# Reading a nanobody's grip on a LysR-family regulator, one swap at a time

The target is a LysR family transcriptional regulator from an unclassified spirochaete, and the sequence shown may be only one domain of it. LysR-type proteins are bacterial regulators that bind DNA to control genes.

Target sequence: MADKSTKGKGTPQVRLHLWIEDEKGVFFGPGRFELLRLIDSLGSLKLAAEKMGISYRAAWGKIKKTEEVVGKELLHKENNKEGYKLTESGILFMKEFKKFYDDVADYASKRAVTMVERLKRPV

The binder is a nanobody, a single antibody domain that usually meets its target through three loops, CDR1 to CDR3.

Starting design: QVQLVESGGGLVQPGGRLRLSCAASGFTVSKANNQWYRQSPGTERELVAAISSSFGYTDYGDSVKGRFTISRDNAKTTVYLEMNSLKPEDTATYYCSALIKTRRYWGRGTQVTVSS

In silico complex, binder last:
Amino acid sequence: MADKSTKGKGTPQVRLHLWIEDEKGVFFGPGRFELLRLIDSLGSLKLAAEKMGISYRAAWGKIKKTEEVVGKELLHKENNKEGYKLTESGILFMKEFKKFYDDVADYASKRAVTMVERLKRPV
Amino acid sequence: QVQLVESGGGLVQPGGRLRLSCAASGFTVSKANNQWYRQSPGTERELVAAISSSFGYTDYGDSVKGRFTISRDNAKTTVYLEMNSLKPEDTATYYCSALIKTRRYWGRGTQVTVSS
């Protein structure tokens, strides 16, 4: 059913919004992944928050909530405000989320093709 | 001893291109977060481009996105900034930066002037 040879015009595109929560609420998803990614890349929570269009305090709060739920620190703050760096737990968590998200997105894309092809079949 | 030395600046016409190099010594380039900043007289330093040690992501300031590319060559211990479609507004002193563990280091800068 799915066409392995090409992806051309009329191929459906899937947009995913995935987040992970427990009984205390949402603690991780694409938004916090992007925030941590930017902190790692830019070395600055302030610059990362600016890039995302949120306040420093909001960015900090999002990370602290995730750390509270996970029970591990995700960031090291540099001495004397020189920057931030991901902890080993932070790196691992981001790698695992990226793999999870990519696997789900790949599956969803393949299944969307199948669904659209079945809907196009004559009755 | 950590050292960062920028080179490759100069005078170029609008629409031109330049490649800046940042020669690094005294640390493992692949284990640092590396950035390029720029500064015009009377302004604060502005982030131009960044490359992450952990994931290899690159990020750019809004005014240069699509025109500039950061890269690094771990074997040569060098960070690069490829600048295309240069504009007069890109005229500045360009600084290489490295964040190593919790310390940030700066080079002395190289001048880029975009003028006809």
């Amino acid at each position: 059913m799915a066409d392995k040879s090409t992806k051309g015009k009329g191929t459906p595109q899937v947009r995913l919004h995935l987040w992970i929560e427990d009984e205390k609420g949402v603690f991780f998803g694409p938004g916090r992944f992007e925030l941590l990614r930017l902190i790692d890349s830019l070395g600055s929570l302030k610059l990362a928050a600016e890039k995302m269009g949120i306040s420093y305090r909001a960015a900090w709060g999002k990370i602290k909530k995730t750390e509270e739920v996970v029970g591990k620190e995700l960031l090291h703050k540099e001495n004397n405000k020189e920057g931030y760096k991901l902890t080993e737990s932070g790196i691992l968590f981001m790698k695992e989320f990226k793999k999870f998200y990519d696997d789900v997105a790949d599956y969803a894309s393949k299944r969307a093709v199948t669904m659209v092809e079945r809907l196009k079949r004559p009755v | 001893q950590v050292q960062l030395v920028e080179s490759g600046g100069g005078l170029v016409q609008p629409g031109g291109r330049l490649r800046l190099s940042c020669a690094a010594s005294g640390f493992t380039v692949s284990k640092a977060n590396n950035q390029w900043y720029r500064q015009s007289p009377g302004t604060e330093r502005e982030l131009v481009a960044a490359i992450s040690s952990s994931f290899g992501y690159t990020d750019y300031g809004d005014s240069v996105k699509g025109r500039f590319t950061i890269s690094r060559d771990n074997a040569k211990t060098t960070v690069y900034l490829e600048m295309n479609s240069l504009k007069p507004e890109d005229t500045a002193t360009y600084y290489c930066s490295a964040l190593i563990k919790t310390r940030r280091y700066w080079g002395r800068g190289t001048q880029v002037t975009v003028s006809s």

Residues are numbered sequentially along each chain. All structures and binding outcomes here are computed, not measured at the bench.

In the starting model, CDR2 lies along target helices. Binder Asp59 forms a salt bridge with target Arg37 and a hydrogen bond to Ser41, while Tyr57 rests on Arg37. Ser52 and Ser54 each hydrogen-bond to Asp40, and Phe55 covers Ile91, Met94 and Lys95. From CDR1, the Asn33 side chain reaches the backbone of Asp40. From CDR3, Leu99 sits on Gly43. Just past CDR2, Tyr60 and Asp62 both engage Lys51.

Each trial changes the best design so far, called the parent.

## Trial 1: R103Y

Arg103 sits in CDR3, and the swap trades its positive charge for an aromatic ring. Does R103Y sacrifice binding strength?

No, predicted strength is about the same, and the parent stays as it is. Arg103 has no lasting contact with the target in the model, and neither does Tyr103. With no contact to lose or gain, a neutral result is probably what we should expect.

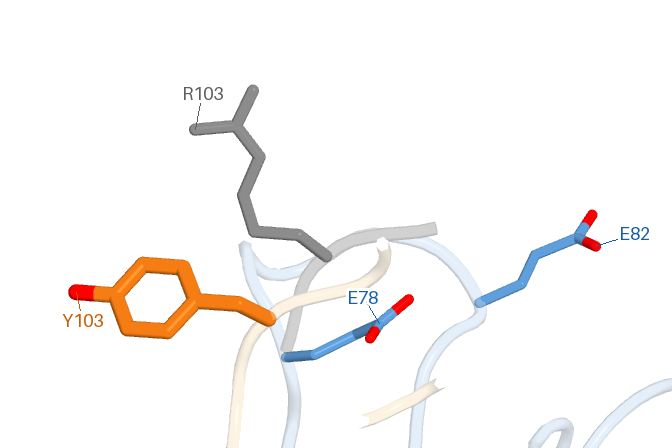
Close-up of R103Y near target Glu78 and Glu82, with the old side chain gray, the new one orange and the target's residues blue. Dashes in these pictures mark polar contacts in a single prediction; a bond that most other predictions lack is treated as absent in the text.

## Trial 2: D59E

Asp59 is in CDR2, bridging to target Arg37 and hydrogen-bonding to Ser41. Glutamate carries the same negative charge on a longer side chain. How would D59E change the interaction with the target?

It would weaken it, according to the prediction, so Asp59 stays. The model settles on no reliable placement for Glu59, so its new contacts can't be read. Since the charge is unchanged, the extra length is the likelier problem.

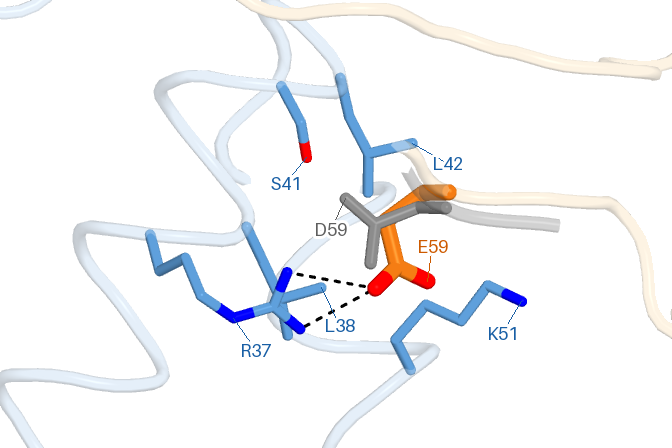
Close-up of D59E with target Arg37, Leu38, Ser41, Leu42 and Lys51.

## Trial 3: Y57F

Tyr57, also in CDR2, lies against target Arg37. Phenylalanine keeps the ring and loses only the hydroxyl. I'm tempted to drop Y57F from the panel. Would that mean missing a better binder?

No, drop it: predicted binding declines sharply, and the parent keeps Tyr57. The variant's pose is too uncertain to show what Phe57 touches. The loss of a polar group may matter, but the recorded contact with Arg37 doesn't explain so large a drop.

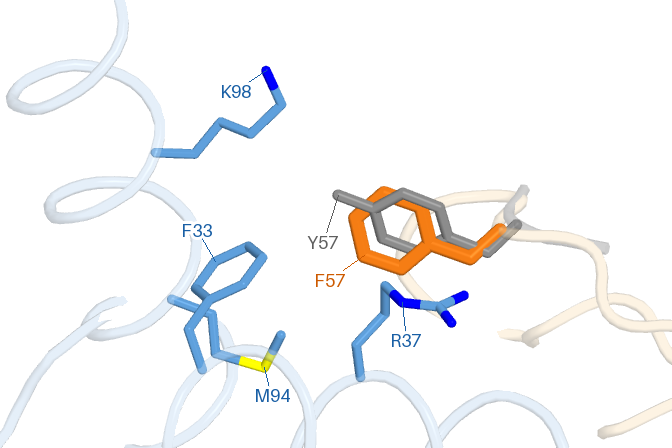
Close-up of Y57F with target Phe33, Arg37, Met94 and Lys98.

## Trial 4: R103H

Back in CDR3, Arg103 still makes no steady contact. Histidine is smaller, and usually carries less positive charge. Does R103H weaken the interaction between the binder and the target?

No, the predicted interaction is essentially unaffected, and the parent is unchanged. His103 only grazes target Glu78. As with tyrosine, the swap probably costs little because arginine isn't contributing much in this pose.

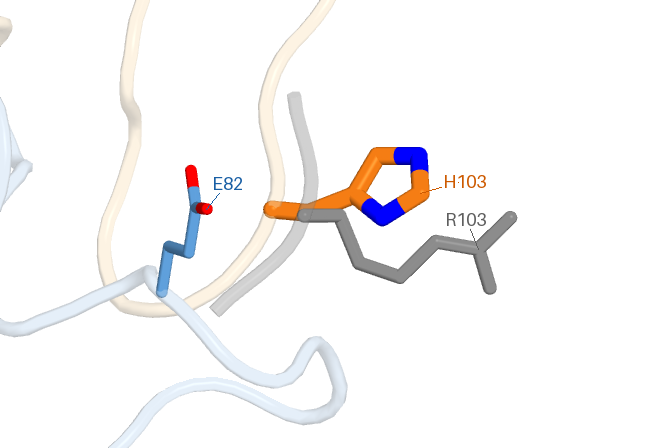
Close-up of R103H beside target Glu82.

## Trial 5: D59P

Proline at position 59 removes the acid altogether, and with it any chance of a salt bridge to Arg37. Does D59P give this binder better affinity for the target than the parent has?

No, the two have about equal predicted affinity, so the parent keeps Asp59. The contacts with Arg37 and the hydrogen bond to Ser41 go, but Pro59 packs against Leu38 and Ser41. Elsewhere, binder Asn33 gains a hydrogen bond to Asp40, Tyr57 reaches Leu38, and Arg104 bonds to the backbone of Leu42. These gains may offset the lost charge pair.

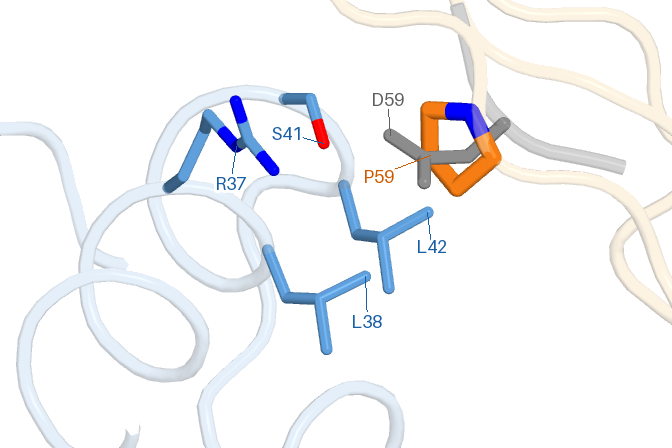
Close-up of D59P with target Arg37, Leu38, Ser41 and Leu42.

## Trial 6: S52I

Ser52 is a small CDR2 residue that hydrogen-bonds to target Asp40 and rests on Ser41. Isoleucine is bulkier and can't form that bond. Does S52I sacrifice binding strength?

Yes, a great deal of it is predicted to go, and Ser52 stays in the parent. No dependable pose emerges for the variant. Swapping a small polar group for a large greasy one beside an acidic residue is a plausible cause.

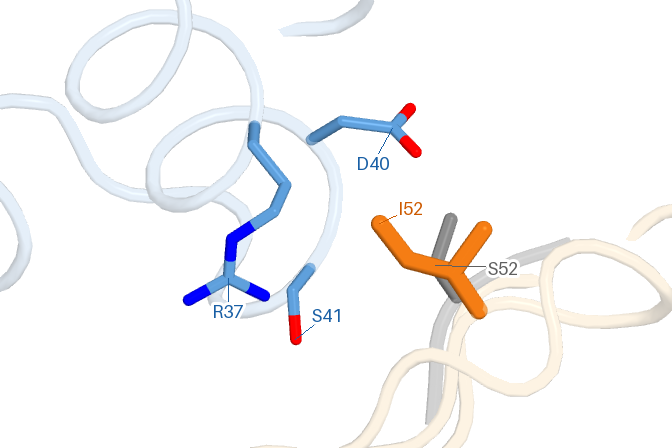
Close-up of S52I, laid onto the earlier design's pose, with target Arg37, Asp40 and Ser41.

## Trial 7: Y57I

Position 57 again, but now the aromatic ring goes entirely, replaced by a smaller, branched aliphatic chain. How would Y57I change the interaction with the target?

It would strengthen it, the model predicts, and Y57I is carried forward into a new parent. Ile57 still packs on Arg37, but the whole pose shifts. Phe55 now reaches Phe33 and Arg37 while leaving Ile91, and Asn33 touches Ser41. In exchange, Ser52 loses its bond to Asp40 and Asp59 its bond to Ser41. A smaller residue at 57 may let the loop resettle, which phenylalanine, nearly as large as tyrosine, would not.

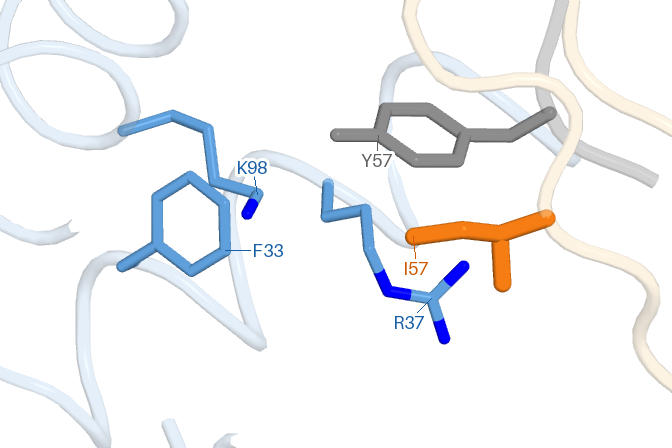
Close-up of Y57I with target Phe33, Arg37 and Lys98.

## Trial 8: F55I

In the new parent, CDR2's Phe55 spreads over target Phe33, Arg37, Met94, Lys95 and Lys98. Isoleucine is greasy too, but smaller and without a ring. I'm tempted to drop F55I from the panel. Would that mean missing a better binder?

No, drop it; binding is predicted to fall steeply, and Phe55 remains. The model can't place Ile55 with confidence. A flat aromatic ring suits both greasy neighbors and positively charged ones, so its loss is a reasonable explanation.

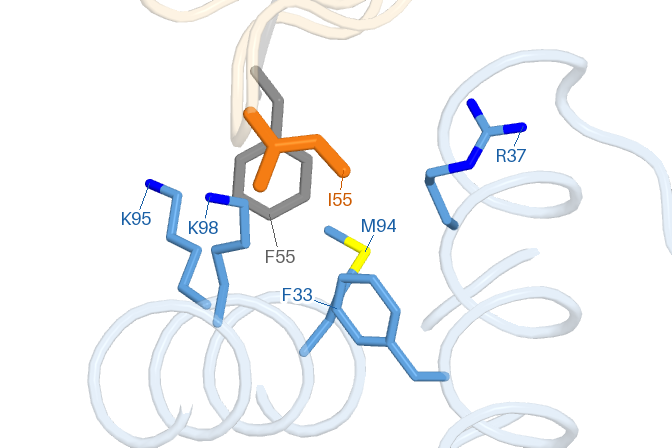
Close-up of F55I with target Phe33, Arg37, Met94, Lys95 and Lys98.

## Trial 9: D59E

This swap returns, now on the parent with Ile57, where Asp59 keeps its salt bridge to Arg37 but no longer bonds to Ser41. Does D59E weaken the interaction between the binder and the target?

Yes, it is predicted to weaken it greatly, and Asp59 stays. Once more, the variant's pose is unreliable. The charge is preserved, so the longer side chain again looks like the likelier culprit.

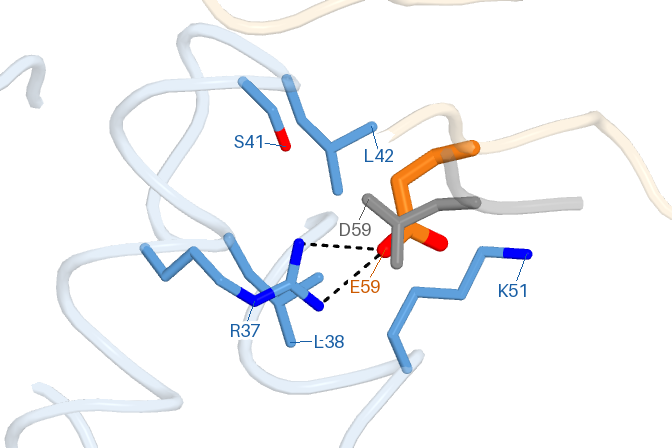
Close-up of D59E on the Ile57 parent, with target Arg37, Leu38, Ser41, Leu42 and Lys51.

## Trial 10: N33E

In CDR1, the Asn33 side chain hydrogen-bonds to the backbone of target Asp40 and packs on Ser41. Glutamate brings a negative charge to that spot. Does N33E give this binder better affinity for the target than the parent has?

No, much poorer affinity is predicted, and the parent keeps Asn33. The variant has no trustworthy pose to inspect, but setting an acid beside Asp40 should create repulsion between like charges.

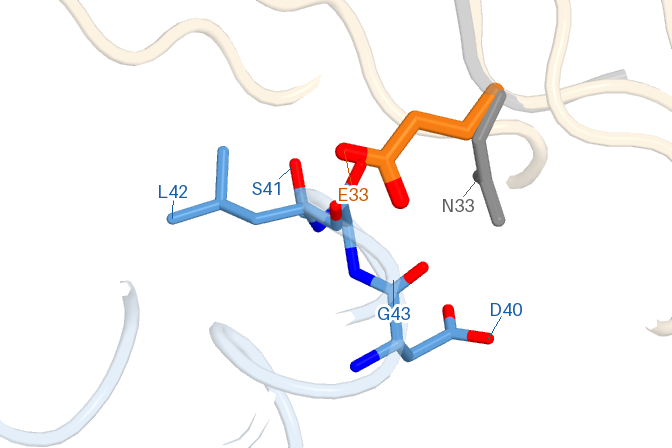
Close-up of N33E, laid onto the earlier design's pose, with target Asp40, Ser41, Leu42 and Gly43.

## Trial 11: S52G

Since the pose shifted, Ser52 only packs on target Ser41, with no bond to Asp40. Glycine removes the side chain altogether. Does S52G sacrifice binding strength?

No, predicted strength improves, and S52G joins Y57I in the parent. Gly52 makes only slight contact with Ser41, so the benefit doesn't come from a new interaction at this position. Less bulk in a close-fitting spot may help, which would also agree with the poor result for isoleucine.

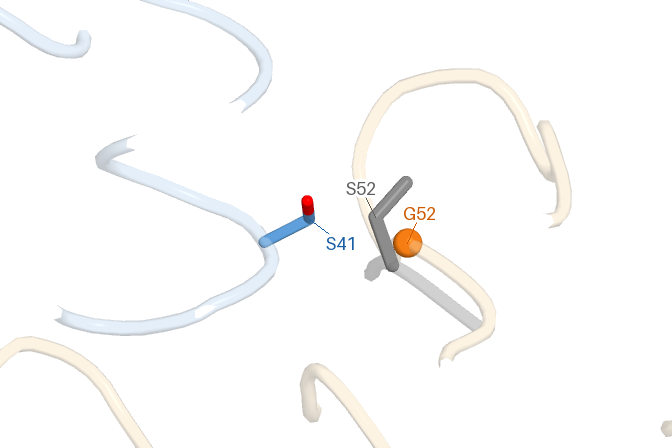
Close-up of S52G beside target Ser41.

## Trial 12: D59E

The same acid-for-acid exchange now meets a parent carrying both Ile57 and Gly52. Asp59 still bridges to Arg37. How would D59E change the interaction with the target?

It would weaken it badly, by the model's prediction, and the parent is kept. Glu59 again finds no settled position. Even with a glycine nearby in the loop, the longer acid is apparently not accommodated.

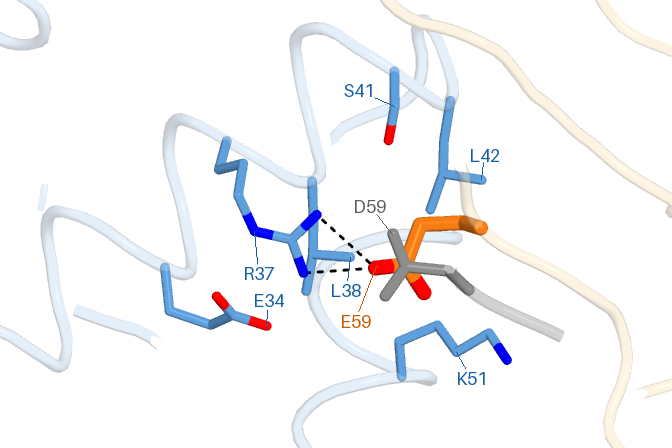
Close-up of D59E on the Ile57 and Gly52 parent, with target Glu34, Arg37, Leu38, Ser41, Leu42 and Lys51.

## Trial 13: L99I

Leu99, in CDR3, lightly brushes target residues Asp40 through Gly43. Isoleucine has the same number of atoms, branched closer to the backbone. I'm tempted to drop L99I from the panel. Would that mean missing a better binder?

Yes, keep it; it is predicted to bind better, and it enters the parent. Ile99 packs on Gly43 and Lys85. Binder Gln35 and Ala50 now reach target Leu42, and the binder's Leu47 meets the target's own Leu47. Some contacts go: Asn33 with Ser41, Phe55 with Arg37, and a backbone hydrogen bond from Thr102 to Lys85. The changed shape probably favors a greasier fit around Leu42.

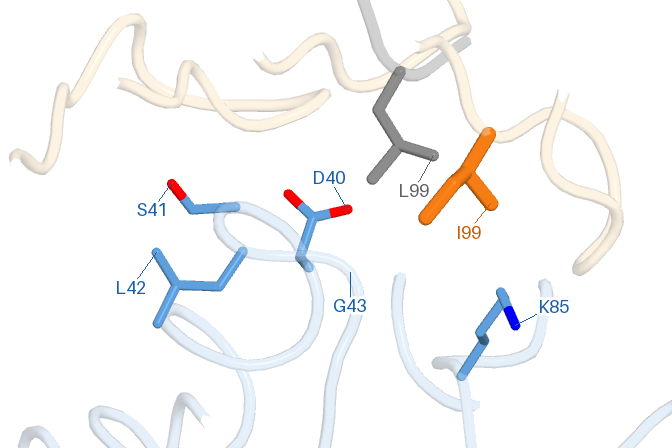
Close-up of L99I with target Asp40, Ser41, Leu42, Gly43 and Lys85.

## Trial 14: N33S

The Asn33 side chain now bonds to both the backbone and the side chain of target Asp40, and packs on it as well. Serine is smaller but still polar and uncharged. Does N33S weaken the interaction between the binder and the target?

No, the interaction is predicted to tighten, and N33S is carried forward. Ser33 keeps only the hydrogen bond to Asp40's backbone. Fewer contacts with a better result is not something the contacts explain, though a compact polar group evidently suffices in the model.

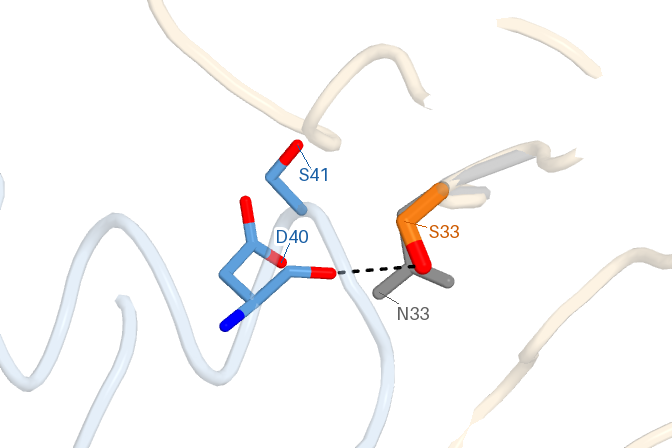
Close-up of N33S with target Asp40 and Ser41.

## Trial 15: D59T

In this parent Asp59 has both its salt bridge to Arg37 and its hydrogen bond to Ser41. Threonine is polar but uncharged. Does D59T give this binder better affinity for the target than the parent has?

No, poorer affinity is predicted, so Asp59 stays. Thr59 packs on Leu42 and Lys51 instead. Binder Leu47 and Arg104 gain contacts with Leu42, while Lys101 lets go of Glu88. These gains apparently don't make up for losing the charge pair with Arg37.

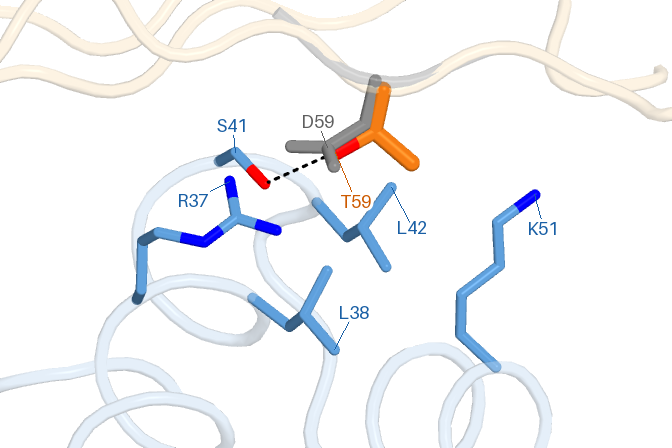
Close-up of D59T with target Arg37, Leu38, Ser41, Leu42 and Lys51.

## Trial 16: Q35F

Gln35, at the CDR1 end, hydrogen-bonds through its side chain to the backbone of target Ser41 and packs on Leu42. Phenylalanine offers more greasy surface and no hydrogen bond. Does Q35F sacrifice binding strength?

Yes, a large share of it is predicted to be sacrificed, and the parent keeps Gln35. Phe35 does pack on Leu42 and Gly43, and Ser33 and Ser54 gain bonds to Asp40. But Ala50 leaves Leu42, and Tyr60 loses its backbone bond to Lys51. The bulky ring probably disturbs its surroundings as well as losing the polar link.

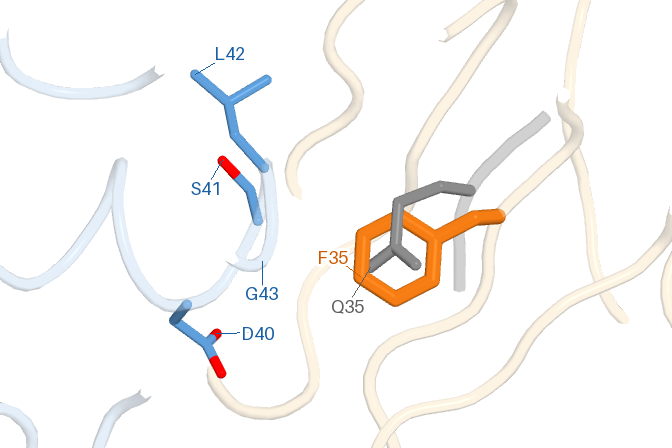
Close-up of Q35F with target Asp40, Ser41, Leu42 and Gly43.

## Trial 17: I51V

Ile51, in CDR2, makes only marginal contact with target Ser41. Valine is the same kind of side chain, one carbon shorter. How would I51V change the interaction with the target?

It likely wouldn't change it, the model suggests, and the parent stands. Val51 touches Ser41 just as lightly. A small trim at the edge of the interface gives little reason for a shift.

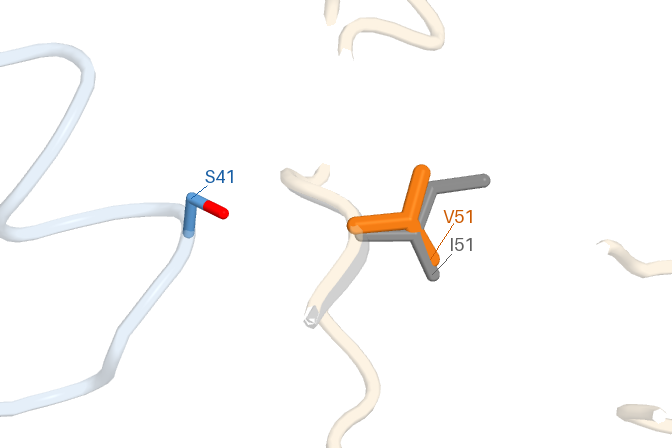
Close-up of I51V beside target Ser41.

## Trial 18: D59N

Asparagine nearly matches aspartate in size and shape but has no charge, making this a clean test of the salt bridge to Arg37. I'm tempted to drop D59N from the panel. Would that mean missing a better binder?

No, drop it; binding is predicted to decline, and Asp59 remains. Asn59 keeps the hydrogen bond to Ser41 and adds packing on Leu42, but the salt bridge is gone. The missing charge is the most likely reason.

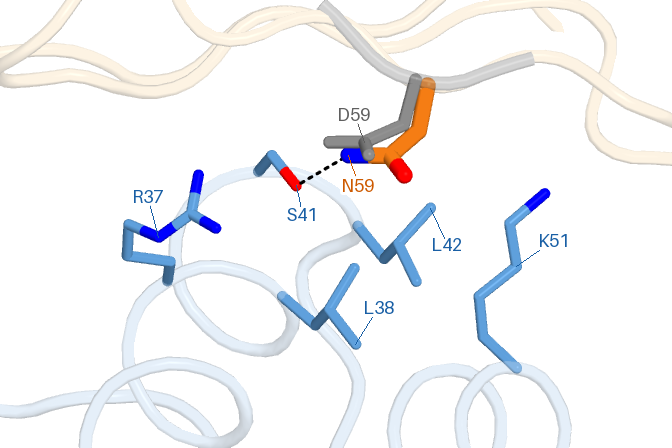
Close-up of D59N with target Arg37, Leu38, Ser41, Leu42 and Lys51.

## The best design, and what this target wants

The best design is the parent left standing, the start plus Y57I/S52G/L99I/N33S. It is predicted to bind far better than the start, in a pose the model holds with confidence.

Final design: QVQLVESGGGLVQPGGRLRLSCAASGFTVSKASNQWYRQSPGTERELVAAIGSSFGITDYGDSVKGRFTISRDNAKTTVYLEMNSLKPEDTATYYCSAIIKTRRYWGRGTQVTVSS

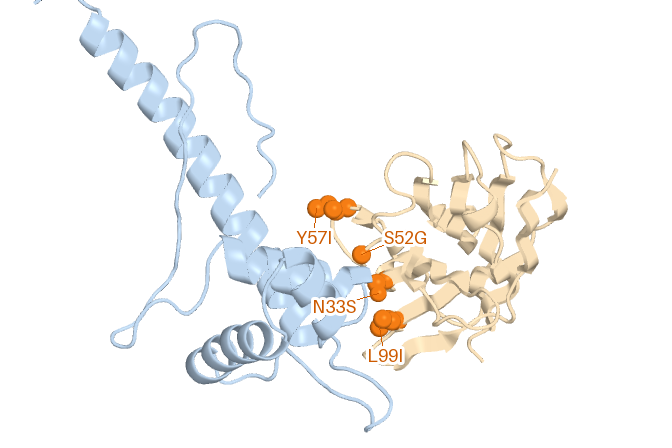
The whole final complex, target pale blue and binder pale orange, with the side chains that differ from the start as orange spheres.

The predictions favor a compact CDR2 with a few exacting positions. Position 59 wants a short acid to pair with target Arg37: glutamate fails in three different parents, and asparagine and threonine also lose ground. Proline, about even in the starting design, shows that the preference isn't absolute. Position 55 wants an aromatic ring over Phe33, Met94 and the lysines at 95 and 98, though isoleucine is the only alternative tried. Position 57 favors isoleucine against Arg37 and disfavors phenylalanine, so being greasy is not enough.

Near Asp40 and Ser41, small is better. Position 52 favors glycine and rejects isoleucine, although the two were tested in different parents. Position 33 favors a small, neutral, polar residue, and a negative charge there is best avoided. Position 35 favors glutamine, which combines a polar link to Ser41 with packing on Leu42; a large ring does poorly.

In CDR3, isoleucine at 99 is favored against Gly43 and Lys85. Position 103 tolerated tyrosine and histidine early on, but in the final model Arg103 forms a salt bridge with Glu78, so that tolerance may no longer hold. Nearby, Arg104 bonds to the backbone of Gly43 yet sits close to Lys85, a like charge that could be a weak point. No trial tests it.